Designing a minibinder against the copper chaperone PCu(A)C

The target was PCu(A)C, a copper chaperone from Alphaproteobacteria, possibly represented here by a single domain. Its site comprised strands bearing aromatic, histidine and methionine side chains, the neighboring loops, one of them rich in acidic residues, and the charged C-terminal tail.

Target sequence: MKSIYLACALGLGAVTLAGCDQKPAEEEVAAAPLTASEGKLFLPAVSGNPGAVYFKLENPGDRAISVRKAEVEGAGSAELHDYMEYDDTEMGSIGVVTVQPGETVSFEPGGKHVMAFDLSPDLKPESVTSVTLTMAGGKTMAFDVDVLPADAER

The starting design was a helical minibinder of 93 residues: SEEERRKARNFRPDNFQVLYEMMYMGSKPKRITEEDLEALRIMVPDAPLEEIREKVREYRGELERRGLSERERRRALNRLMRALRGIFRKYAQ

Predicted starting complex, target first:
């Protein structure tokens, strides 16, 4: 079993160089822990009102991932919202959205969404903006959303 | 039959979400304006605006009371939104 000690730690030297492959691993870890798709930002019909953001989040991993914050490029602020979580109909911000392993959580009309406040007048239909999510633990991910007019079909 | 299909499109559950998007202002309840109601008429042409206006008037009356906390204002908005959901549910059938 002495072949295992590979005292030829020569492979160890190469392993240390391969250990520098940690840079690719670091970039891979910086890759999104969730898969985002179908991102849309609906502009308000009345200037100064908020916009609404919808998307899907899929967790391909084996651990629950909790989203605690959302930011929208071109918005002054944003909030995670849910309409249907409270029996007393307290519609408003929620603290966290958890995506279980293998789960897809949909942000869709009548359910979860991101409200975007103080929107830049530069956000126009047929353009693209970006959403950044902050997870528990502080990691972030970003994805594109299509900007749609207020009267677009949801 | 064409009118019936148009009405079904106009009173879908997502039309209620459009109201929510227009009327919610983060942690502070929005004062709903005539501009907001006119935007609704344009976006959802068959919306039952007189029923909606009645509920909005009740909501405005609640917001004029002195000494309301942010929580009390939010509860007033939530009561309005429940009432509007009931209206849209009736017309989505």
């Amino acid at each position: 079993m002495k072949s295992i000690y590979l005292a030829c730690a020569l492979g160890l030297g190469a392993v240390t160089l391969a250990g520098c492959d940690q840079k690719p691993a670091e970039e891979e870890v910086a890759a999104a822990p969730l898969t985002a798709s179908e991102g849309k930002l609906f502009l308000p019909a009345v200037s100064g009102n908020p916009g609404a953001v919808y998307f899907k989040l899929e967790n391909p991993g084996d651990r629950a991932i909790s989203v605690r914050k959302a930011e929208v490029e071109g918005a002054g602020s944003a909030e995670l919202h849910d309409y249907m979580e409270y029996d007393d109909t307290e519609m408003g911000s929620i603290g966290v959205v958890t995506v279980q392993p293998g789960e897809t959580v949909s942000f869709e009309p009548g359910g979860k969404h991101v409200m975007a406040f103080d929107l830049s007048p530069d956000l126009k239909p047929e353009s693209v903006t970006s959403v950044t999510l902050t997870m528990a633990g502080g990691k972030t991910m970003a994805f594109d959303v299509d900007v749609l007019p207020a009267d677009a079909e949801r | 039959s064409e009118e019936e299909r148009r009405k079904a499109r106009n009173f879908r559950p997502d039309n209620f979400q459009v109201l929510y998007e227009m009327m919610y202002m983060g942690s502070k309840p929005k004062r709903i304006t005539e501009e907001d109601l006119e935007a609704l008429r344009i976006m959802v042409p068959d919306a039952p605006l007189e029923e909606i206006r009645e509920k909005v008037r009740e909501y405005r009356g609640e917001l004029e009371r002195r000494g309301l906390s942010e929580r009390e204002r939010r509860r007033a908005l939530n009561r309005l939104m429940r009432a509007l959901r009931g209206i849209f549910r009736k017309y989505a059938q």

All structures and judgments about binding here came from computation, with no experimental measurement behind them.

At the start, the binder's second helix supplied much of the interface. Its Tyr20 hydrogen-bonded to target His81, while its Glu21 hydrogen-bonded to target Tyr54 and formed a salt bridge with target Arg154. The third helix lay against the target loop around Ala45 and Val46, and the fifth against the acidic loop. Each variant was built on the best design so far and compared with it.

The first variant combined Phe16 to Gln, Met25 to Leu and Ser27 to Arg, and was computed to be strongly unfavorable. Binder Phe16, in the second helix, had rested against target Tyr83, and binder Met25, in the following loop, against target Pro50. Binder Ser27 had only grazed the surface. The variant could not be placed reliably on the target, and no single mutation could be blamed.

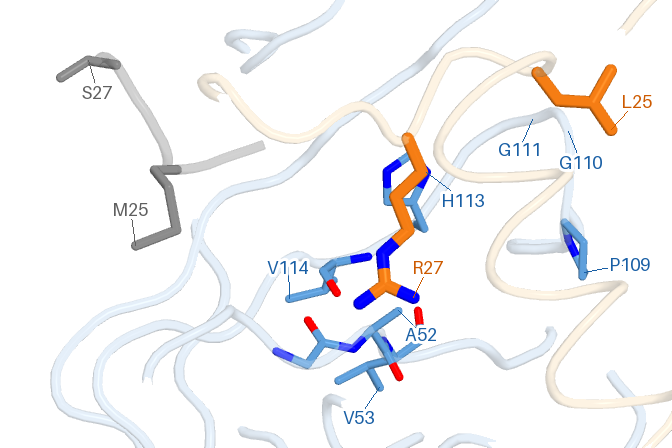
Met25 to Leu and Ser27 to Arg laid onto the earlier pose near target Ala52, Pro109 and His113, with old side chains gray, new ones orange and target residues blue. Here and below, any dashes link polar atoms that lie close in one sampled model; the text follows the consensus of the predictions, so the two can differ.

Glu50 to Arg, in the fourth helix, was computed to be favorable and was carried forward. Neither side chain touched the target steadily, so local contacts did not explain the gain. The binder shifted, however: its Arg9 formed a salt bridge with target Glu153 and its Asn10 hydrogen-bonded to the backbone of target Ala152, while the second helix lost some packing. The charge reversal may have suited this acidic target from a distance.

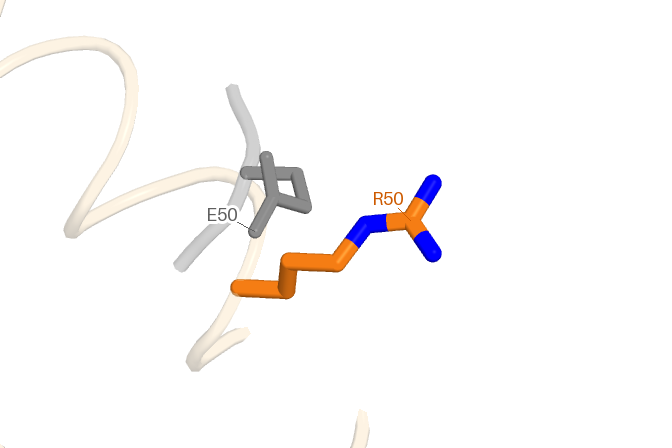
Glu50 to Arg, with no target residue close enough to draw.

Leu37 to Ile, in the third helix, was computed to be about neutral. Neither isomer made a lasting contact with the target, and leucine stayed.

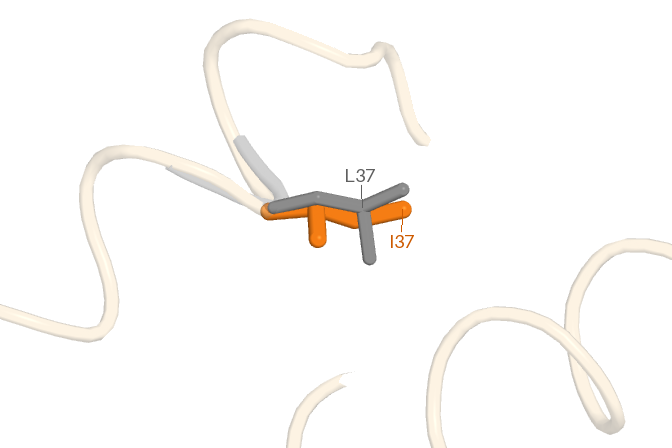
Leu37 to Ile, with no target residue within drawing distance.

Together, Arg6 to Asn, Arg12 to Tyr and Met25 to Ile were computed to be very unfavorable. Binder Arg6, in the first helix, had formed a salt bridge with target Asp151, whereas the two loop residues had made little or no contact. No dependable binding mode emerged. Removing positive charge near the target's tail was a plausible cause, though not an isolated one.

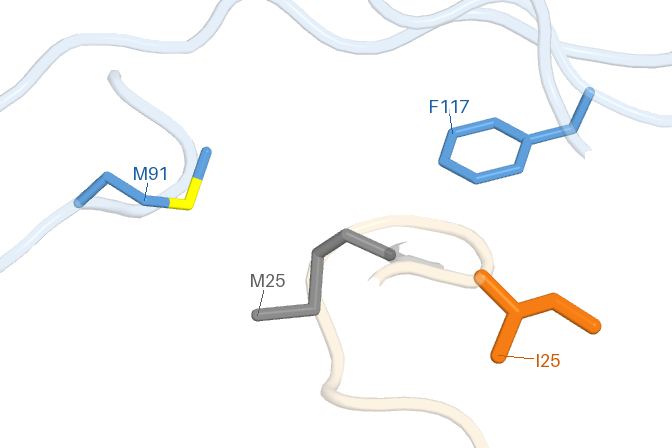
Met25 to Ile laid onto the earlier pose, with target Met91 and Phe117.

Asn10 to Glu, in the first helix, was computed to be strongly unfavorable. The asparagine had hydrogen-bonded to the backbone of target Ala152 and Arg154 and lain against target Glu153. With glutamate, the binder's placement became uncertain, perhaps because a carboxylate cannot donate hydrogen bonds as an amide does and would be repelled by the tail's acidic groups.

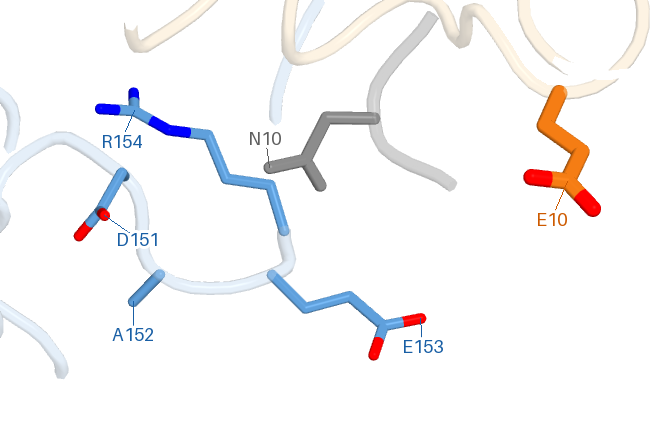
Asn10 to Glu laid onto the earlier pose, beside target Asp151 through Arg154.

In the fifth helix, Arg85 to Met was computed to be unfavorable. The arginine had formed a salt bridge with target Asp88, and the uncharged methionine found no steady partner. The binder moved, and its Phe16 and Gln17 also lost contacts with the acidic loop, suggesting that the charge pair had helped hold that arrangement.

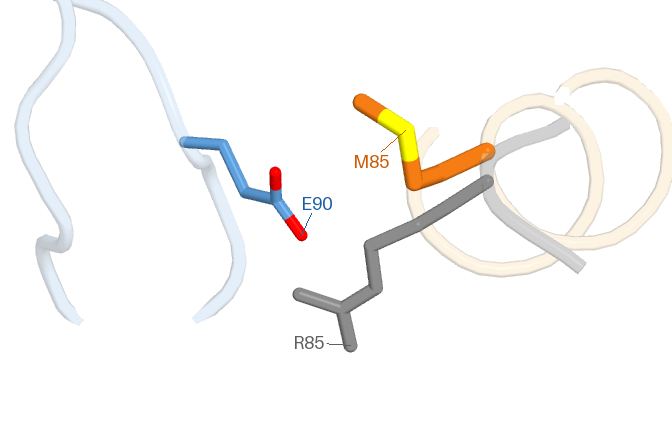
Arg85 to Met near target Glu90, with the old binder laid onto the new pose.

A variant carrying Met22 to Gln, Tyr24 to Trp and Leu40 to Val was computed to be favorable, and all three mutations were kept. In the second helix, Met22 had only brushed the target's tail. In a shifted pose, Gln22 hydrogen-bonded to the backbone of target Phe42 and Pro50 and to target Arg154, and lay against target Ala52. Binder Trp24 lost the tyrosine's packing against target Pro50, and position 40, in the third helix, had no steady contact either way. Glutamine, able both to donate and to accept hydrogen bonds, offered a plausible explanation, but the gain belonged to the set.

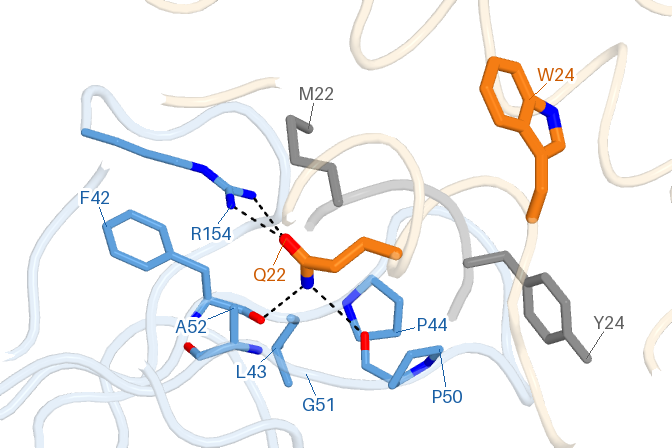
Met22 to Gln and Tyr24 to Trp, with target Phe42, Pro50, Ala52 and Arg154.

The combination of Phe16 to Gln, Gln22 to Met and Ile42 to Val was computed to be highly unfavorable. Binder Met22 kept a main-chain hydrogen bond to target Asn49 and touched target Phe42, but lost glutamine's other hydrogen bonds. Binder position 42 moved from target Ala45 to Asp151, position 16 remained out of steady contact, and binder Glu21 let go of target His81. This fitted a role for Gln22 without proving it.

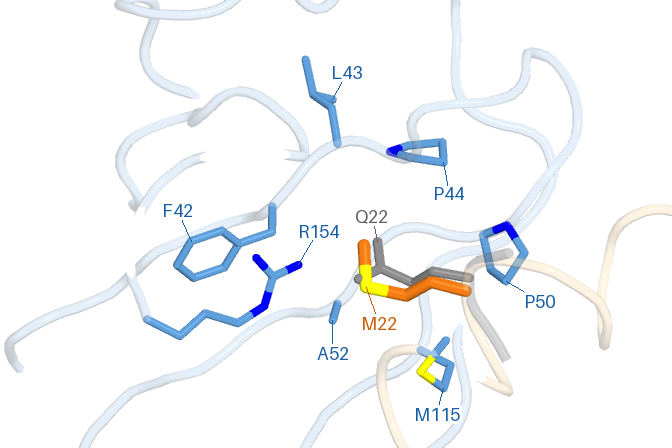
Gln22 to Met among target Phe42, Pro50, Ala52 and Arg154.

Lys30 to Gly, in the loop after the second helix, was computed to be unfavorable by a wide margin. The lysine's hydrogen bond to target Asn49 disappeared, and as the pose changed, binder Arg6 lost contacts with target Asp151. Glycine may also have made the loop too flexible.

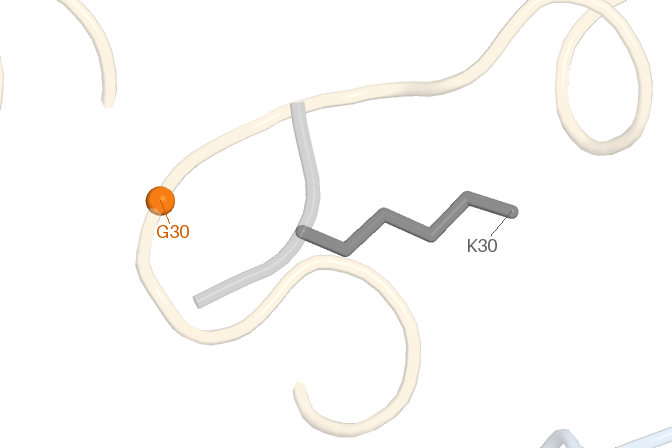
Lys30 to Gly, with the old binder laid onto the new pose and no target residue near enough to draw.

In the same loop, Gly26 to Leu was computed to be strongly unfavorable. Glycine had only skimmed target Pro50 and Phe117. Leucine packed against target Met91, yet binder Arg6 lost its hydrogen bond to the backbone of target Asp151. These changes hardly accounted for so large a penalty; the loop may have needed a conformation that glycine adopts more easily.

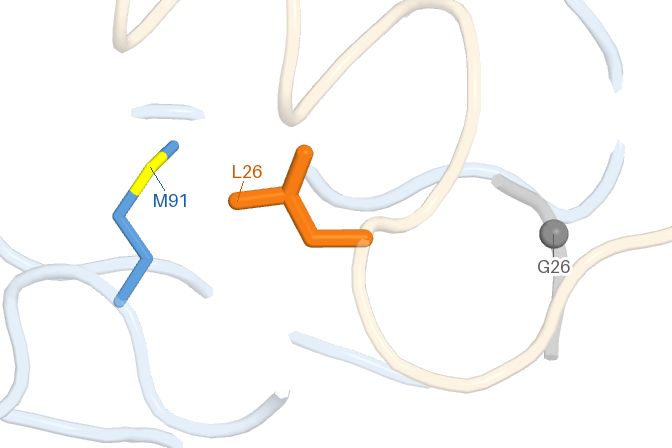
Gly26 to Leu beside target Met91, with the old binder laid onto the new pose.

Phe16 to Tyr, Glu21 to Thr and Glu35 to Lys were jointly computed to be very unfavorable. Of the original residues, only Glu21 had engaged the target steadily, hydrogen-bonding to its His81 and His113 and lying against its Met91 and Met115. The variant had no trustworthy pose. Threonine was probably too short to span the histidines, although the other mutations may have contributed.

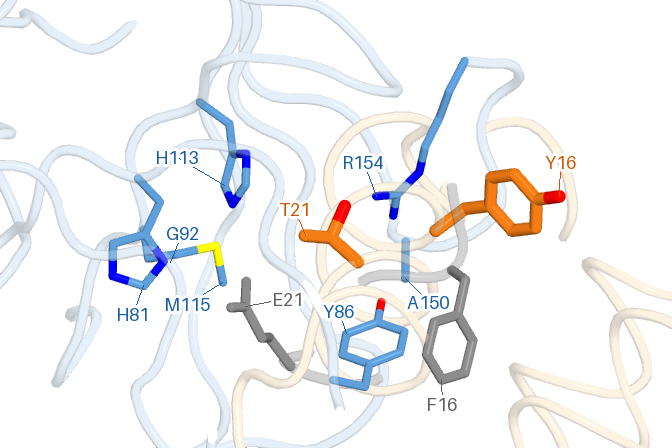
Glu21 to Thr and Phe16 to Tyr laid onto the earlier pose, with target His81, Tyr86, His113 and Met115.

Asn10 to Asp was computed to be strongly unfavorable. The hydrogen bonds to the backbone of the target's tail vanished, and the binder shifted. Aspartate is nearly the same size as asparagine, so together with the glutamate result this pointed to negative charge or the missing donor as the problem.

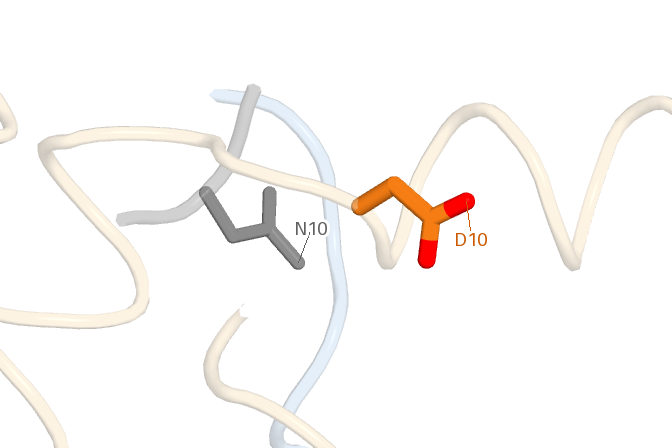
Asn10 to Asp, with the old binder laid onto the new pose and no target residue in drawing range.

Introducing Leu19 to Lys, Lys30 to Glu and Ile42 to Leu was computed to be highly unfavorable. Binder Leu19 had been just within reach of target Arg154, binder Lys30 had bonded to target Asn49, and binder Ile42 had rested on target Ala45. No reliable complex was predicted. Repulsion between the new lysine and the target's arginine was one possible cause among several.

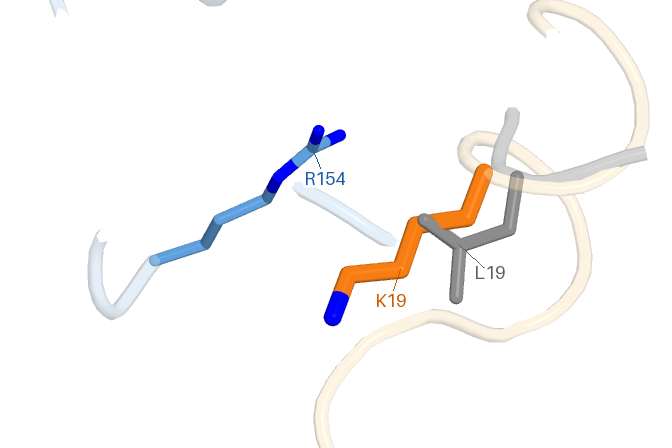
Leu19 to Lys beside target Arg154.

Asp14 to Thr, Lys30 to Arg and Arg85 to Leu, made together, were computed to be unfavorable. In the second helix, Thr14 still touched target Pro109 but lost the main-chain hydrogen bond with target Gly110. Binder Arg30 did not keep the bond to target Asn49, and binder position 85 exchanged target Tyr86 for Thr89. The pose shifted too, leaving individual effects unresolved.

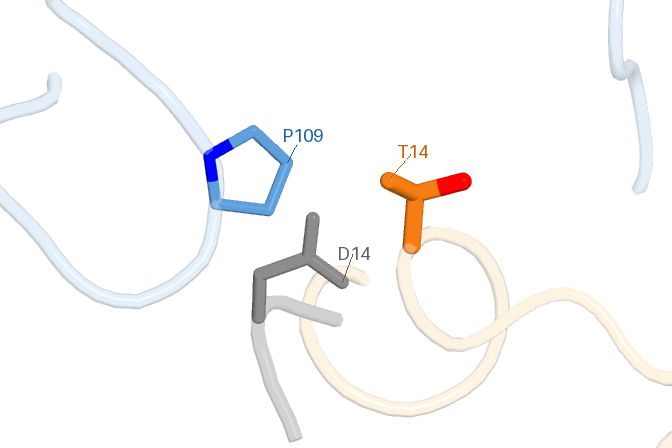
Asp14 to Thr near target Pro109, with the old binder laid onto the new pose.

Asp36 to Glu, in the third helix, was computed to be favorable and became part of the best design so far. The aspartate had by then no steady contact, whereas glutamate lay against target Val46 and hydrogen-bonded to target Asn49. Its extra methylene apparently supplied the reach at unchanged charge. Neighboring binder Glu35 also gained contact with target Val46.

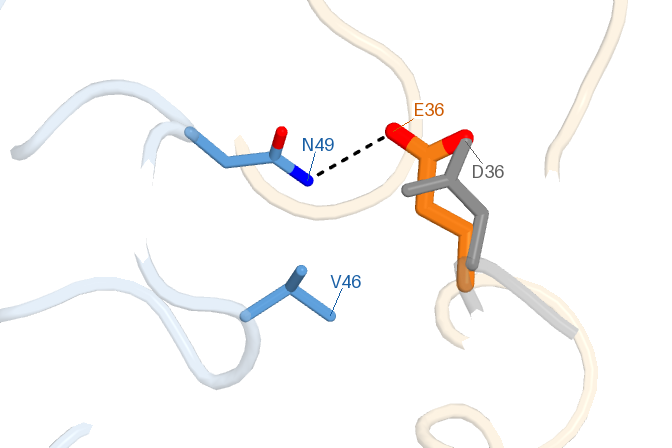
Asp36 to Glu with target Val46 and Asn49.

Val18 to Leu, in the second helix, was computed to be strongly unfavorable. Valine had nestled against target Tyr54 and His113, while leucine merely grazed target Ala150. The binder shifted, and its Gln17 lost hydrogen bonds to the backbone of target Asp82 and Met84. The space probably could not accommodate the longer side chain.

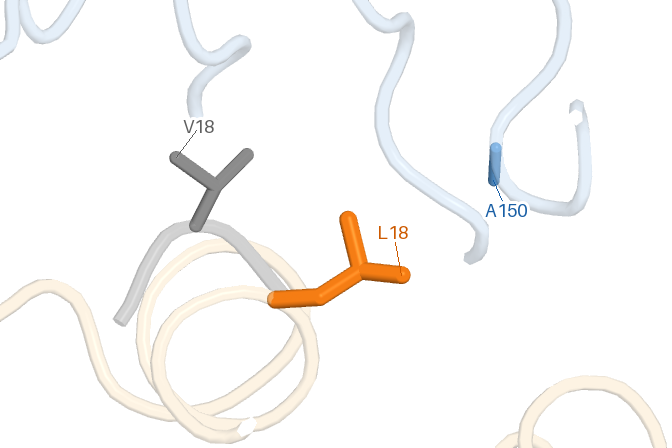
Val18 to Leu near target Ala150, with the old binder laid onto the new pose.

The best design overall carried Met22 to Gln, Tyr24 to Trp, Asp36 to Glu, Leu40 to Val and Glu50 to Arg. It was computed to be far more favorable than the start, with a confidently predicted interface.

Final sequence: SEEERRKARNFRPDNFQVLYEQMWMGSKPKRITEEELEAVRIMVPDAPLREIREKVREYRGELERRGLSERERRRALNRLMRALRGIFRKYAQ

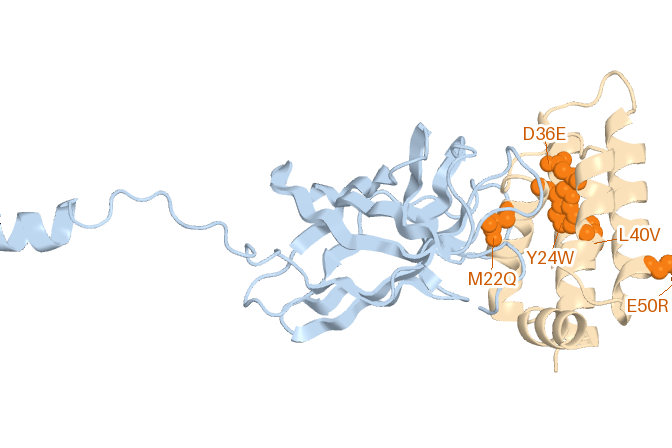
The whole final complex, with the target pale blue, the binder pale orange and side chains that differ from the start as orange spheres.

The predictions favored a binder with its second helix seated on the target's strands. That helix carried a compact valine at 18, a glutamate at 21 reaching target His81 and His113, and glutamines at 17 and 22 bonding to exposed target backbone, though of these only position 18 was tested alone. The target's tail was met by binder Arg6 and Arg9 and a neutral amide at 10, and target Asn49 by the longer acidic side chain at binder position 36. Arginine was preferred at binder positions 50 and 85. The predictions argued against an acid at binder position 10, extra bulk at 18 or 26, glycine at 30, and removing positive charge where the binder faced the target's acidic loop and tail.